# Designing a minibinder against the putative monooxygenase YcnE

Target, YcnE: MIVLIAKSVVPQKNKEAFLQVAEKLVSETRKEAGCIFYDFVKDSNEENVYYFVEKYTDQEAVEAHKNSEHFVTYAPKMRALREDAQLIQCDVLTFE

Starting binder, 73 residues: SNEVRKELEALVKELAAAGPEEEDKVLAKIFKKVKSAEELDLGVALIEKYIKDETMRADTILWLRNYYYSDDH

Computed backbone of the complex, before any changes:
């Protein structure tokens, strides 16, 4: 299983527009068969900082997300609205 | 190729005629085709030719460039 953590720094003037697109992206992404969870969250301590916290069954599911209609249309719109971003991909550790 | 140009031209014309509910679907088709065919300049030129609304034209070109050059999150 794979976790993605996508940080976005969004200027105040773009917050409303970004949140509207993010809401649509969350709604559509949660319908993907390979998406286990997809959460849009605000940093509790950093103004203007948001994260997508995402979990997928495997790398094929991550690629399916990147090729989805909603990702292809909404990700470029969000990129236009943010001033900074970071993406971290993690493999889920298994504990016995 | 000439087939890619014809397909992109048809898609951009479809975008120009699209209503709000179809717009994002047509955008996704254009963006994917432009990137897979590596035809950014052609895609931009067709958007400039057929999208008459100045704001929509500028936004679509910006989003296309963002998609074309991004590694997706």
């Amino acid at each position: 299983m794979i976790v993605l953590i996508a940080k976005s720094v969004v200027p105040q003037k773009n917050k409303e527009a970004f949140l509207q697109v993010a809401e649509k992206l969350v709604s559509e992404t949660r319908k993907e068969a390979g998406c286990i969870f997809y959460d849009f969250v605000k940093d509790s301590n950093e103004e203007n900082v948001y994260y997508f916290v995402e979990k997928y069954t495997d790398q094929e599911a991550v690629e399916a997300h990147k090729n989805s209609e909603h990702f292809v249309t909404y990700a470029p719109k969000m990129r236009a609205l943010r001033e900074d971003a970071q993406l971290i991909q993690c493999d889920v550790l298994t504990f016995e | 190729s000439n087939e890619v140009r014809k397909e992109l031209e048809a898609l951009v014309k479809e975008l120009a005629a699209a209503g709000p509910e179809e717009e994002d679907k047509v955008l996704a088709k254009i963006f994917k085709k432009v990137k897979s065919a590596e035809e950014l300049d052609l895609g931009v030129a067709l958007i400039e030719k057929y999208i008459k609304d100045e704001t929509m034209r500028a936004d679509t070109i910006l989003w296309l460039r963002n998609y074309y050059y991004s590694d997706d999150h």

The site is a largely helical patch on YcnE, where nonpolar V72, P76 and A80 lie among polar N67 and T73 and charged E69, K77 and R79. The binder meets it mainly with helix 2 (D24, K25, A28, F31, K32) and helix 4 (L62, W63, N66, Y67). All structures and binding effects here are computed, not measured.

Each mutant carries replacements in the binder and is compared with the parent sequence, meaning the best design so far.

## 1. W63M and H73W

What happens when helix 4 trades tryptophan for methionine and the last residue becomes tryptophan?

Result: Predicted affinity falls sharply. In the parent sequence, W63 lies against target P76 and K77, while H73 hydrogen-bonds to target E54 and touches F71 and L87. The mutant has no reliable bound structure. Methionine may be a poor substitute for a broad ring, but either replacement could be responsible.

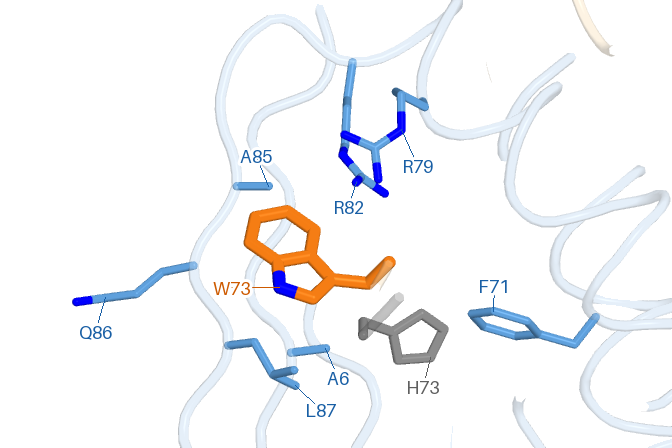
H73W near target F71, R79 and L87, with the old side chain gray, the new one orange and target residues blue. The close-ups each come from a single predicted structure, whose polar contacts are dashed; some don't hold up in repeat predictions, and the text doesn't count them.

## 2. K25R, K32M and N66L

How does the binder fare with arginine at 25 and nonpolar side chains at 32 and 66?

Result: The combination is expected to hurt greatly. Originally K25 touches target E69, and K32 and N66 hydrogen-bond to the target backbone at N67 and P76, respectively. Methionine and leucine side chains cannot make those bonds, a plausible cost, although the mutant's placement is too uncertain to confirm it.

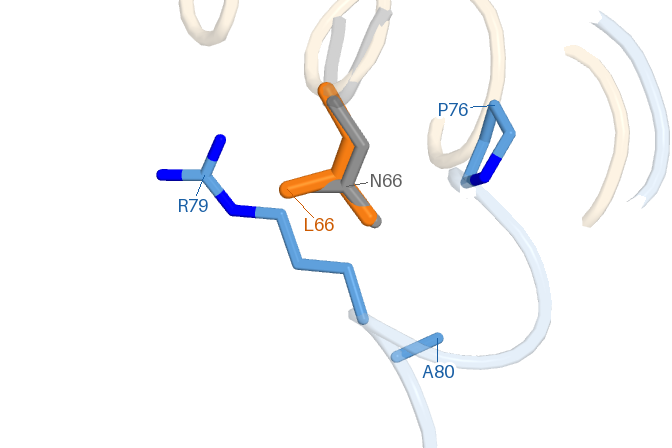
N66L beside target P76, R79 and A80, with the mutant laid onto the parent's pose.

## 3. K32S and W63Q

What follows from putting serine in helix 2 and glutamine in helix 4?

Result: There is a large fall in predicted affinity, and no dependable binding arrangement emerges. Serine probably lacks the reach of K32 toward target N67 and V72, and glutamine offers target P76 and K77 less nonpolar surface than W63 does.

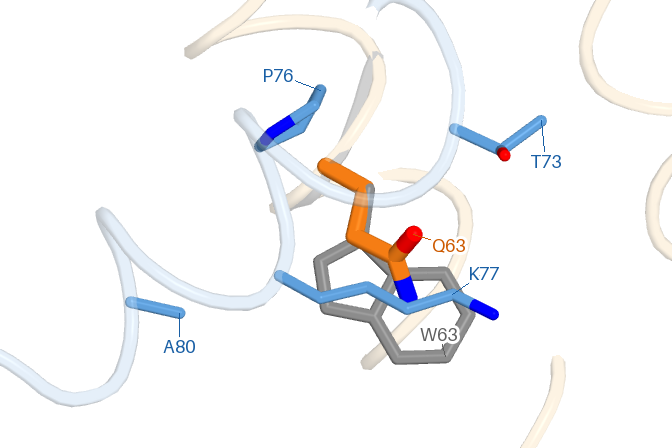
W63Q near target P76 and K77, with the mutant superimposed on the parent's pose.

## 4. K32F and N66E

What is the effect of an aromatic ring at 32 and a negative charge at 66?

Result: The pair is expected to hurt. F32 still touches target N67 and V72, and E66 keeps contact with target P76 while adding A80 and a salt bridge to R79. However, both hydrogen bonds to the target backbone disappear, and binder A28 loses target V72. An exposed salt bridge may be too little compensation.

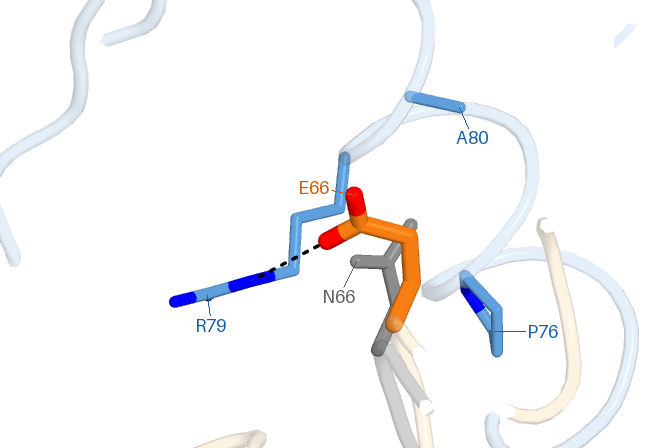
N66E with target P76, R79 and A80.

## 5. A28Q and S70L

How does enlarging two small residues, one in helix 2 and one in the terminal loop, affect binding?

Result: Predicted affinity falls. A28 sits against target E69 and V72, whereas S70 only grazes target R79. The mutant cannot be placed with confidence, so contacts do not reveal the cause.

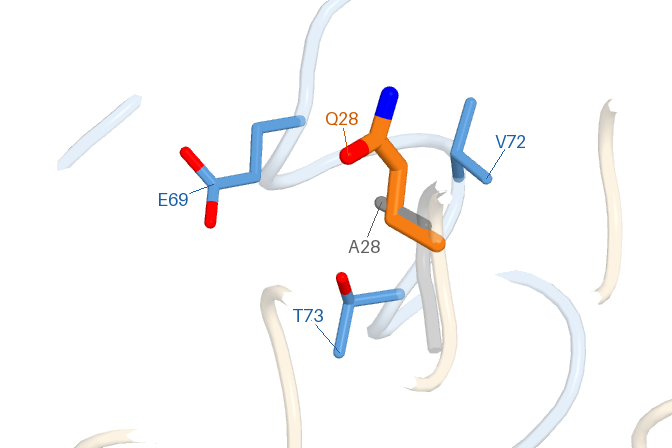
A28Q facing target E69, V72 and T73.

## 6. D24E and K25N

What if helix 2 receives a longer acid at 24 and a neutral amide at 25?

Result: These replacements are expected to hurt substantially. D24 rests on target T73 and forms a salt bridge with K77, while K25 lies beside target E69. The new contacts are uncertain, but the longer acid may fit poorly, and asparagine gives up a positive charge near E69.

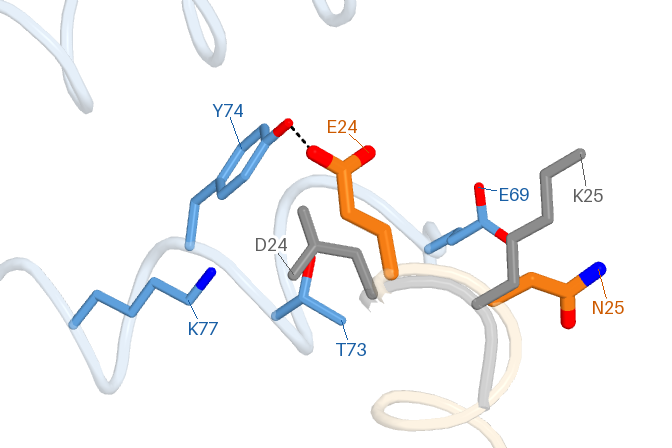
D24E and K25N alongside target E69, T73, Y74 and K77.

## 7. K32M and W63Y

How do methionine at 32 and a different aromatic ring at 63 compare with the originals?

Result: Predicted affinity falls, leaving the starting design as the parent sequence. No trustworthy complex is obtained. Methionine cannot reproduce the hydrogen bond from K32 to target N67, and tyrosine may cover target P76 and K77 less well than tryptophan.

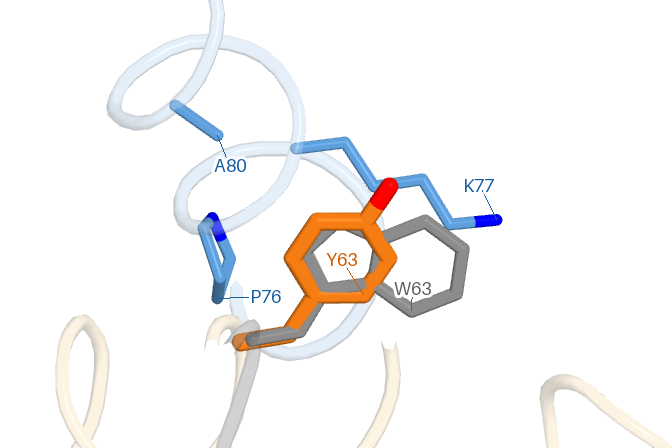
W63Y next to target P76, K77 and A80.

## 8. K25R and A28Y

What comes of placing arginine at 25 and tyrosine one helical turn away?

Result: Predicted affinity rises, and this mutant becomes the parent sequence. Y28 keeps alanine's contacts with target E69 and V72 and also reaches S68. R25 only brushes target E69, and the hydrogen bond from binder K32 moves from the backbone of target N67 to its side chain. The ring's added surface is a likely contributor, though neither replacement is tested alone.

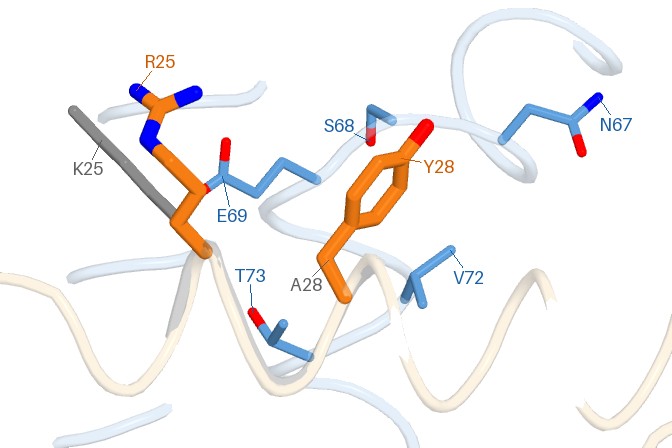
A28Y and K25R near target S68, E69 and V72.

## 9. R25K, Y28A and K32R

What happens if positions 25 and 28 revert while 32 becomes arginine?

Result: This set is expected to hurt. K25 regains fuller contact with target E69, and R32 bonds to the backbone of target N67 and touches V72. A28 retains target E69 and V72 but loses S68. The outcome fits a useful role for tyrosine, without excluding a cost from arginine.

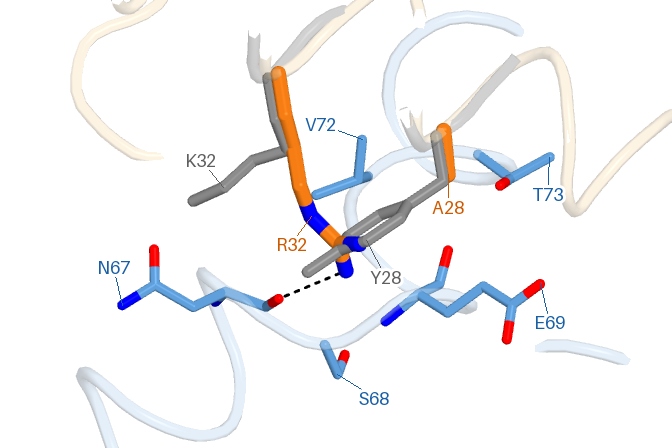
Y28A and K32R with target N67, S68, E69 and V72.

## 10. E22T and R25H

How does the binder respond to threonine in the loop before helix 2 and histidine at 25?

Result: The pair is expected to help, and both replacements enter the parent sequence. Where R25 scarcely meets target E69, H25 lies against it and forms a hydrogen bond. The compact ring may position its donor better than a long, flexible chain. Position 22 has no lasting target contact either way, though removing its charge could contribute.

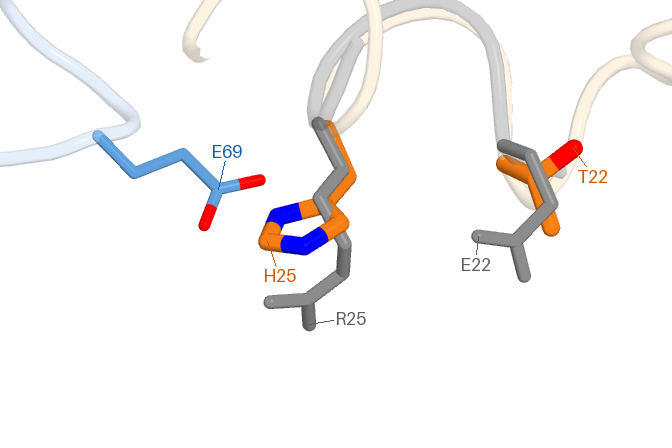
R25H and E22T, shown with target E69.

## 11. W63D and N66Q

What do an acid at 63 and a longer amide at 66 do for helix 4?

Result: Predicted affinity falls steeply. D63 touches target P76 and forms a salt bridge with K77, but binder D24 loses its own bridge to K77 and its contact with T73. Q66 hydrogen-bonds to target R79 instead of the P76 backbone. Binder Y28 picks up target S68, while K32 loses target V72. The two acids may compete for one lysine, so the tryptophan surface is surrendered for little return.

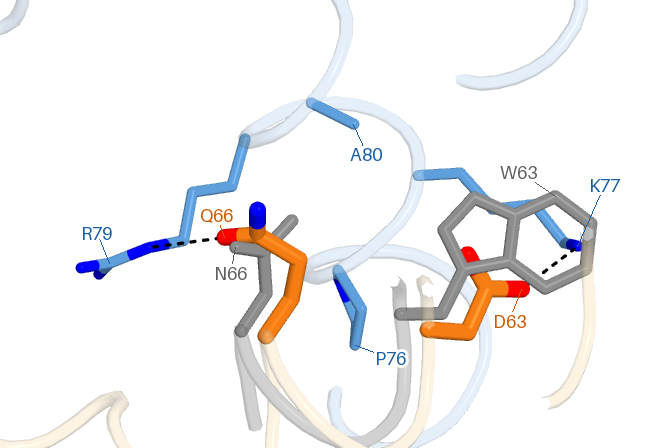
N66Q and W63D beside target P76, K77 and R79.

## 12. D24F and Y67F

What is the outcome of phenylalanine at both 24 and 67?

Result: This mutant is expected to hurt binding severely, and its position on the target is unresolved. F24 cannot replace the salt bridge from D24 to target K77, a likely penalty. F67 keeps the ring that meets target V72 and P76 in the parent sequence, but the effect of losing its hydroxyl cannot be separated out.

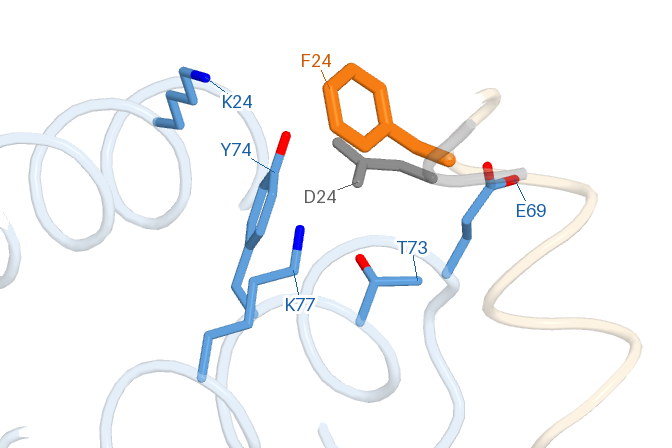
D24F near target T73, Y74 and K77, with the mutant laid onto the parent's pose.

## 13. N66D and Y67N

How does helix 4 fare with aspartate at 66 and asparagine at 67?

Result: Predicted affinity falls a long way, with no convincing bound model. Charged aspartate cannot donate a hydrogen bond to the backbone of target P76 as N66 does. Asparagine at 67 also removes the ring lying on target V72 and P76. Both losses may matter.

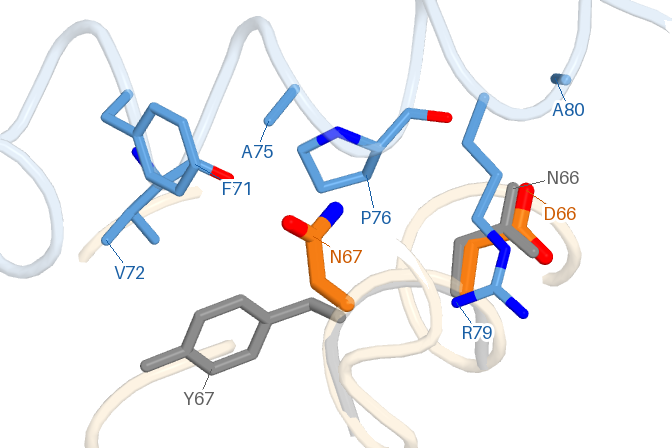
N66D and Y67N near target V72, P76 and R79, with the mutant overlaid on the parent's pose.

## 14. A45E, L64A and H73N

What follows from glutamate in helix 3, alanine in helix 4 and asparagine at the chain's end?

Result: Together they are expected to help, and all three join the parent sequence. Positions 45 and 64 make no persistent target contact before or after. H73 grazes target K66 and L87, and N73 only K66. Elsewhere, binder D24 gains contact with target Y74, and binder F31 with target T73 and P76. The helices may settle more closely onto the site, but the contacts do not show which replacement causes this.

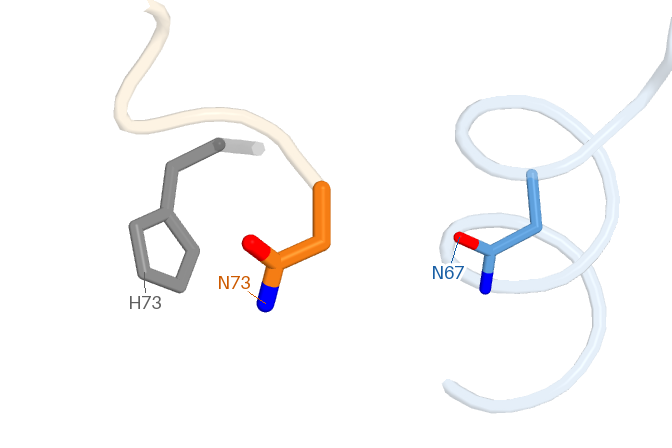
H73N near target N67, with the old binder laid onto the new pose.

## 15. D24E, N66S and S70K

What if residue 24 lengthens, residue 66 shortens and loop residue 70 becomes lysine?

Result: Predicted affinity falls heavily. E24 keeps aspartate's contact and hydrogen bond with target Y74 but loses T73 and the K77 salt bridge. S66 bonds to target R79 in place of the P76 backbone. Binder F31 loses target T73 and P76, and binder Y67 also loses P76. Gains at the edge, K70 against target R79 and N73 with target R82 and L87, apparently cannot offset these central losses.

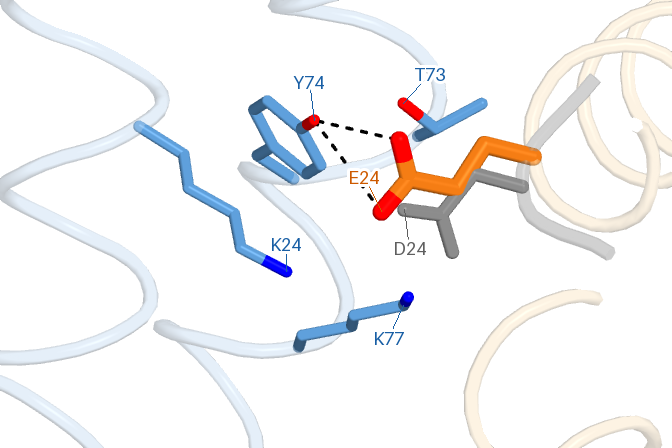
D24E among target T73, Y74 and K77.

## 16. L27W, Y28L and K32W

How do two tryptophans and a leucine in helix 2 change the picture?

Result: They are expected to hurt considerably. In the parent sequence, L27 hardly reaches target K77, Y28 covers target E69 and V72, and K32 touches V72. The mutant has no well-defined placement, so crowding by the tryptophans and loss of the tyrosine surface remain only possible explanations.

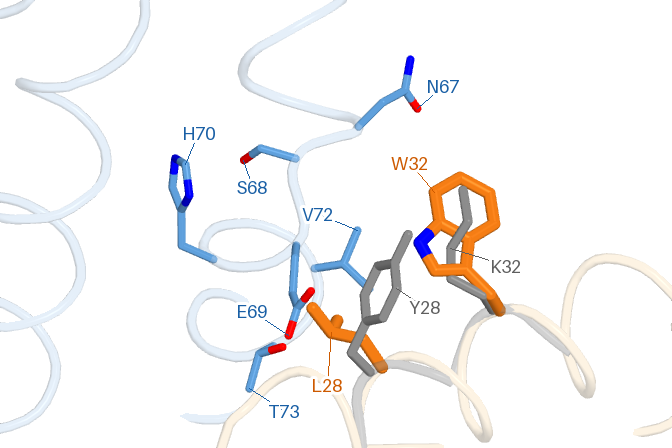
Y28L and K32W near target N67, E69 and V72, with the mutant set onto the parent's pose.

## 17. W63E and N66M

What happens with glutamate at 63 and methionine at 66?

Result: Predicted affinity falls sharply, and the new contacts cannot be assigned reliably. The replacements remove both the ring against target P76 and K77 and the amide that bonds to the P76 backbone. Any attraction between glutamate and K77 seems insufficient to compensate.

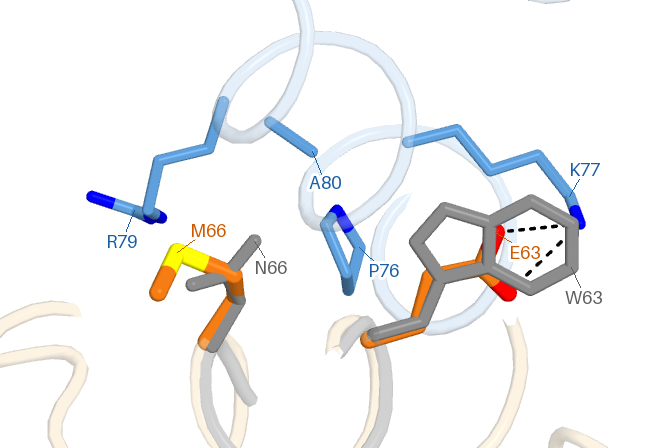
W63E and N66M facing target P76, K77, R79 and A80.

## 18. Y28A, F31L and W63Y

What is the effect of making three aromatic positions smaller?

Result: The combination is expected to hurt greatly, and the binder shifts on the target. A28 meets target T73 and P76 instead of E69 and V72. L31 keeps target P76 but loses V72 and T73, while Y63 keeps target K77 and exchanges P76 for A80 and L81. Binder D24 loses its hydrogen bond to target Y74, and L62 leaves target A80. The larger rings may jointly hold the helices in register.

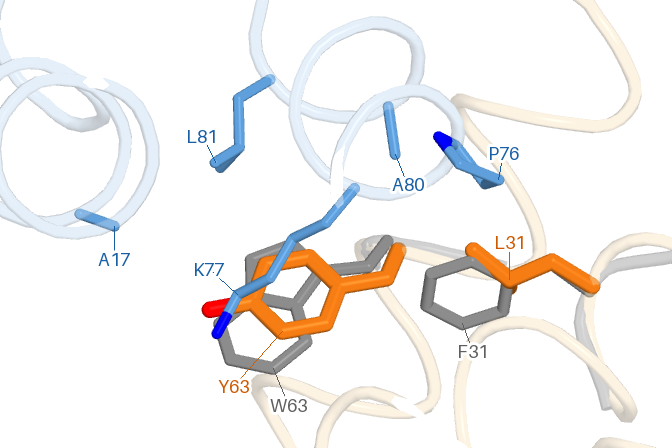
W63Y and F31L near target P76, K77, A80 and L81, with the old binder laid onto the new pose.

## The best design and what YcnE wants

The best design is mutant 14, whose predicted affinity is far above that of the start. It carries E22T, K25H, A28Y, A45E, L64A and H73N.

Final sequence: SNEVRKELEALVKELAAAGPETEDHVLYKIFKKVKSAEELDLGVELIEKYIKDETMRADTILWARNYYYSDDN

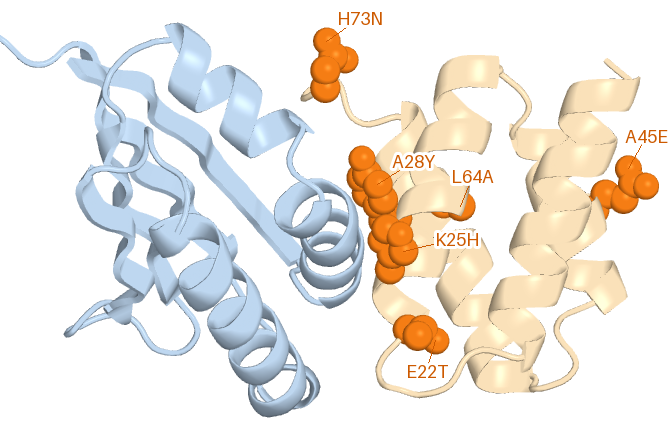
The final complex, with the target pale blue, the binder pale orange and side chains that differ from the start as orange spheres.

The predictions favor broad aromatic coverage around target V72 and P76, supplied by binder Y28, F31, W63 and Y67. Alongside these, binder K32 touches target V72 and L62 meets target A80. The favored polar groups are compact: aspartate at 24 for target Y74 and K77, histidine at 25 for target E69, and asparagine at 66 for the backbone of target P76. Positions with little or no direct contact are also worth varying.

The predictions argue against shrinking the aromatic residues, lengthening or neutralizing D24, replacing K32, or trading the backbone hydrogen bond of N66 for an interaction with target R79. Because every mutant combines replacements, these preferences are inferences, but together they suggest that a new salt bridge or peripheral contact is a poor exchange for the central fit.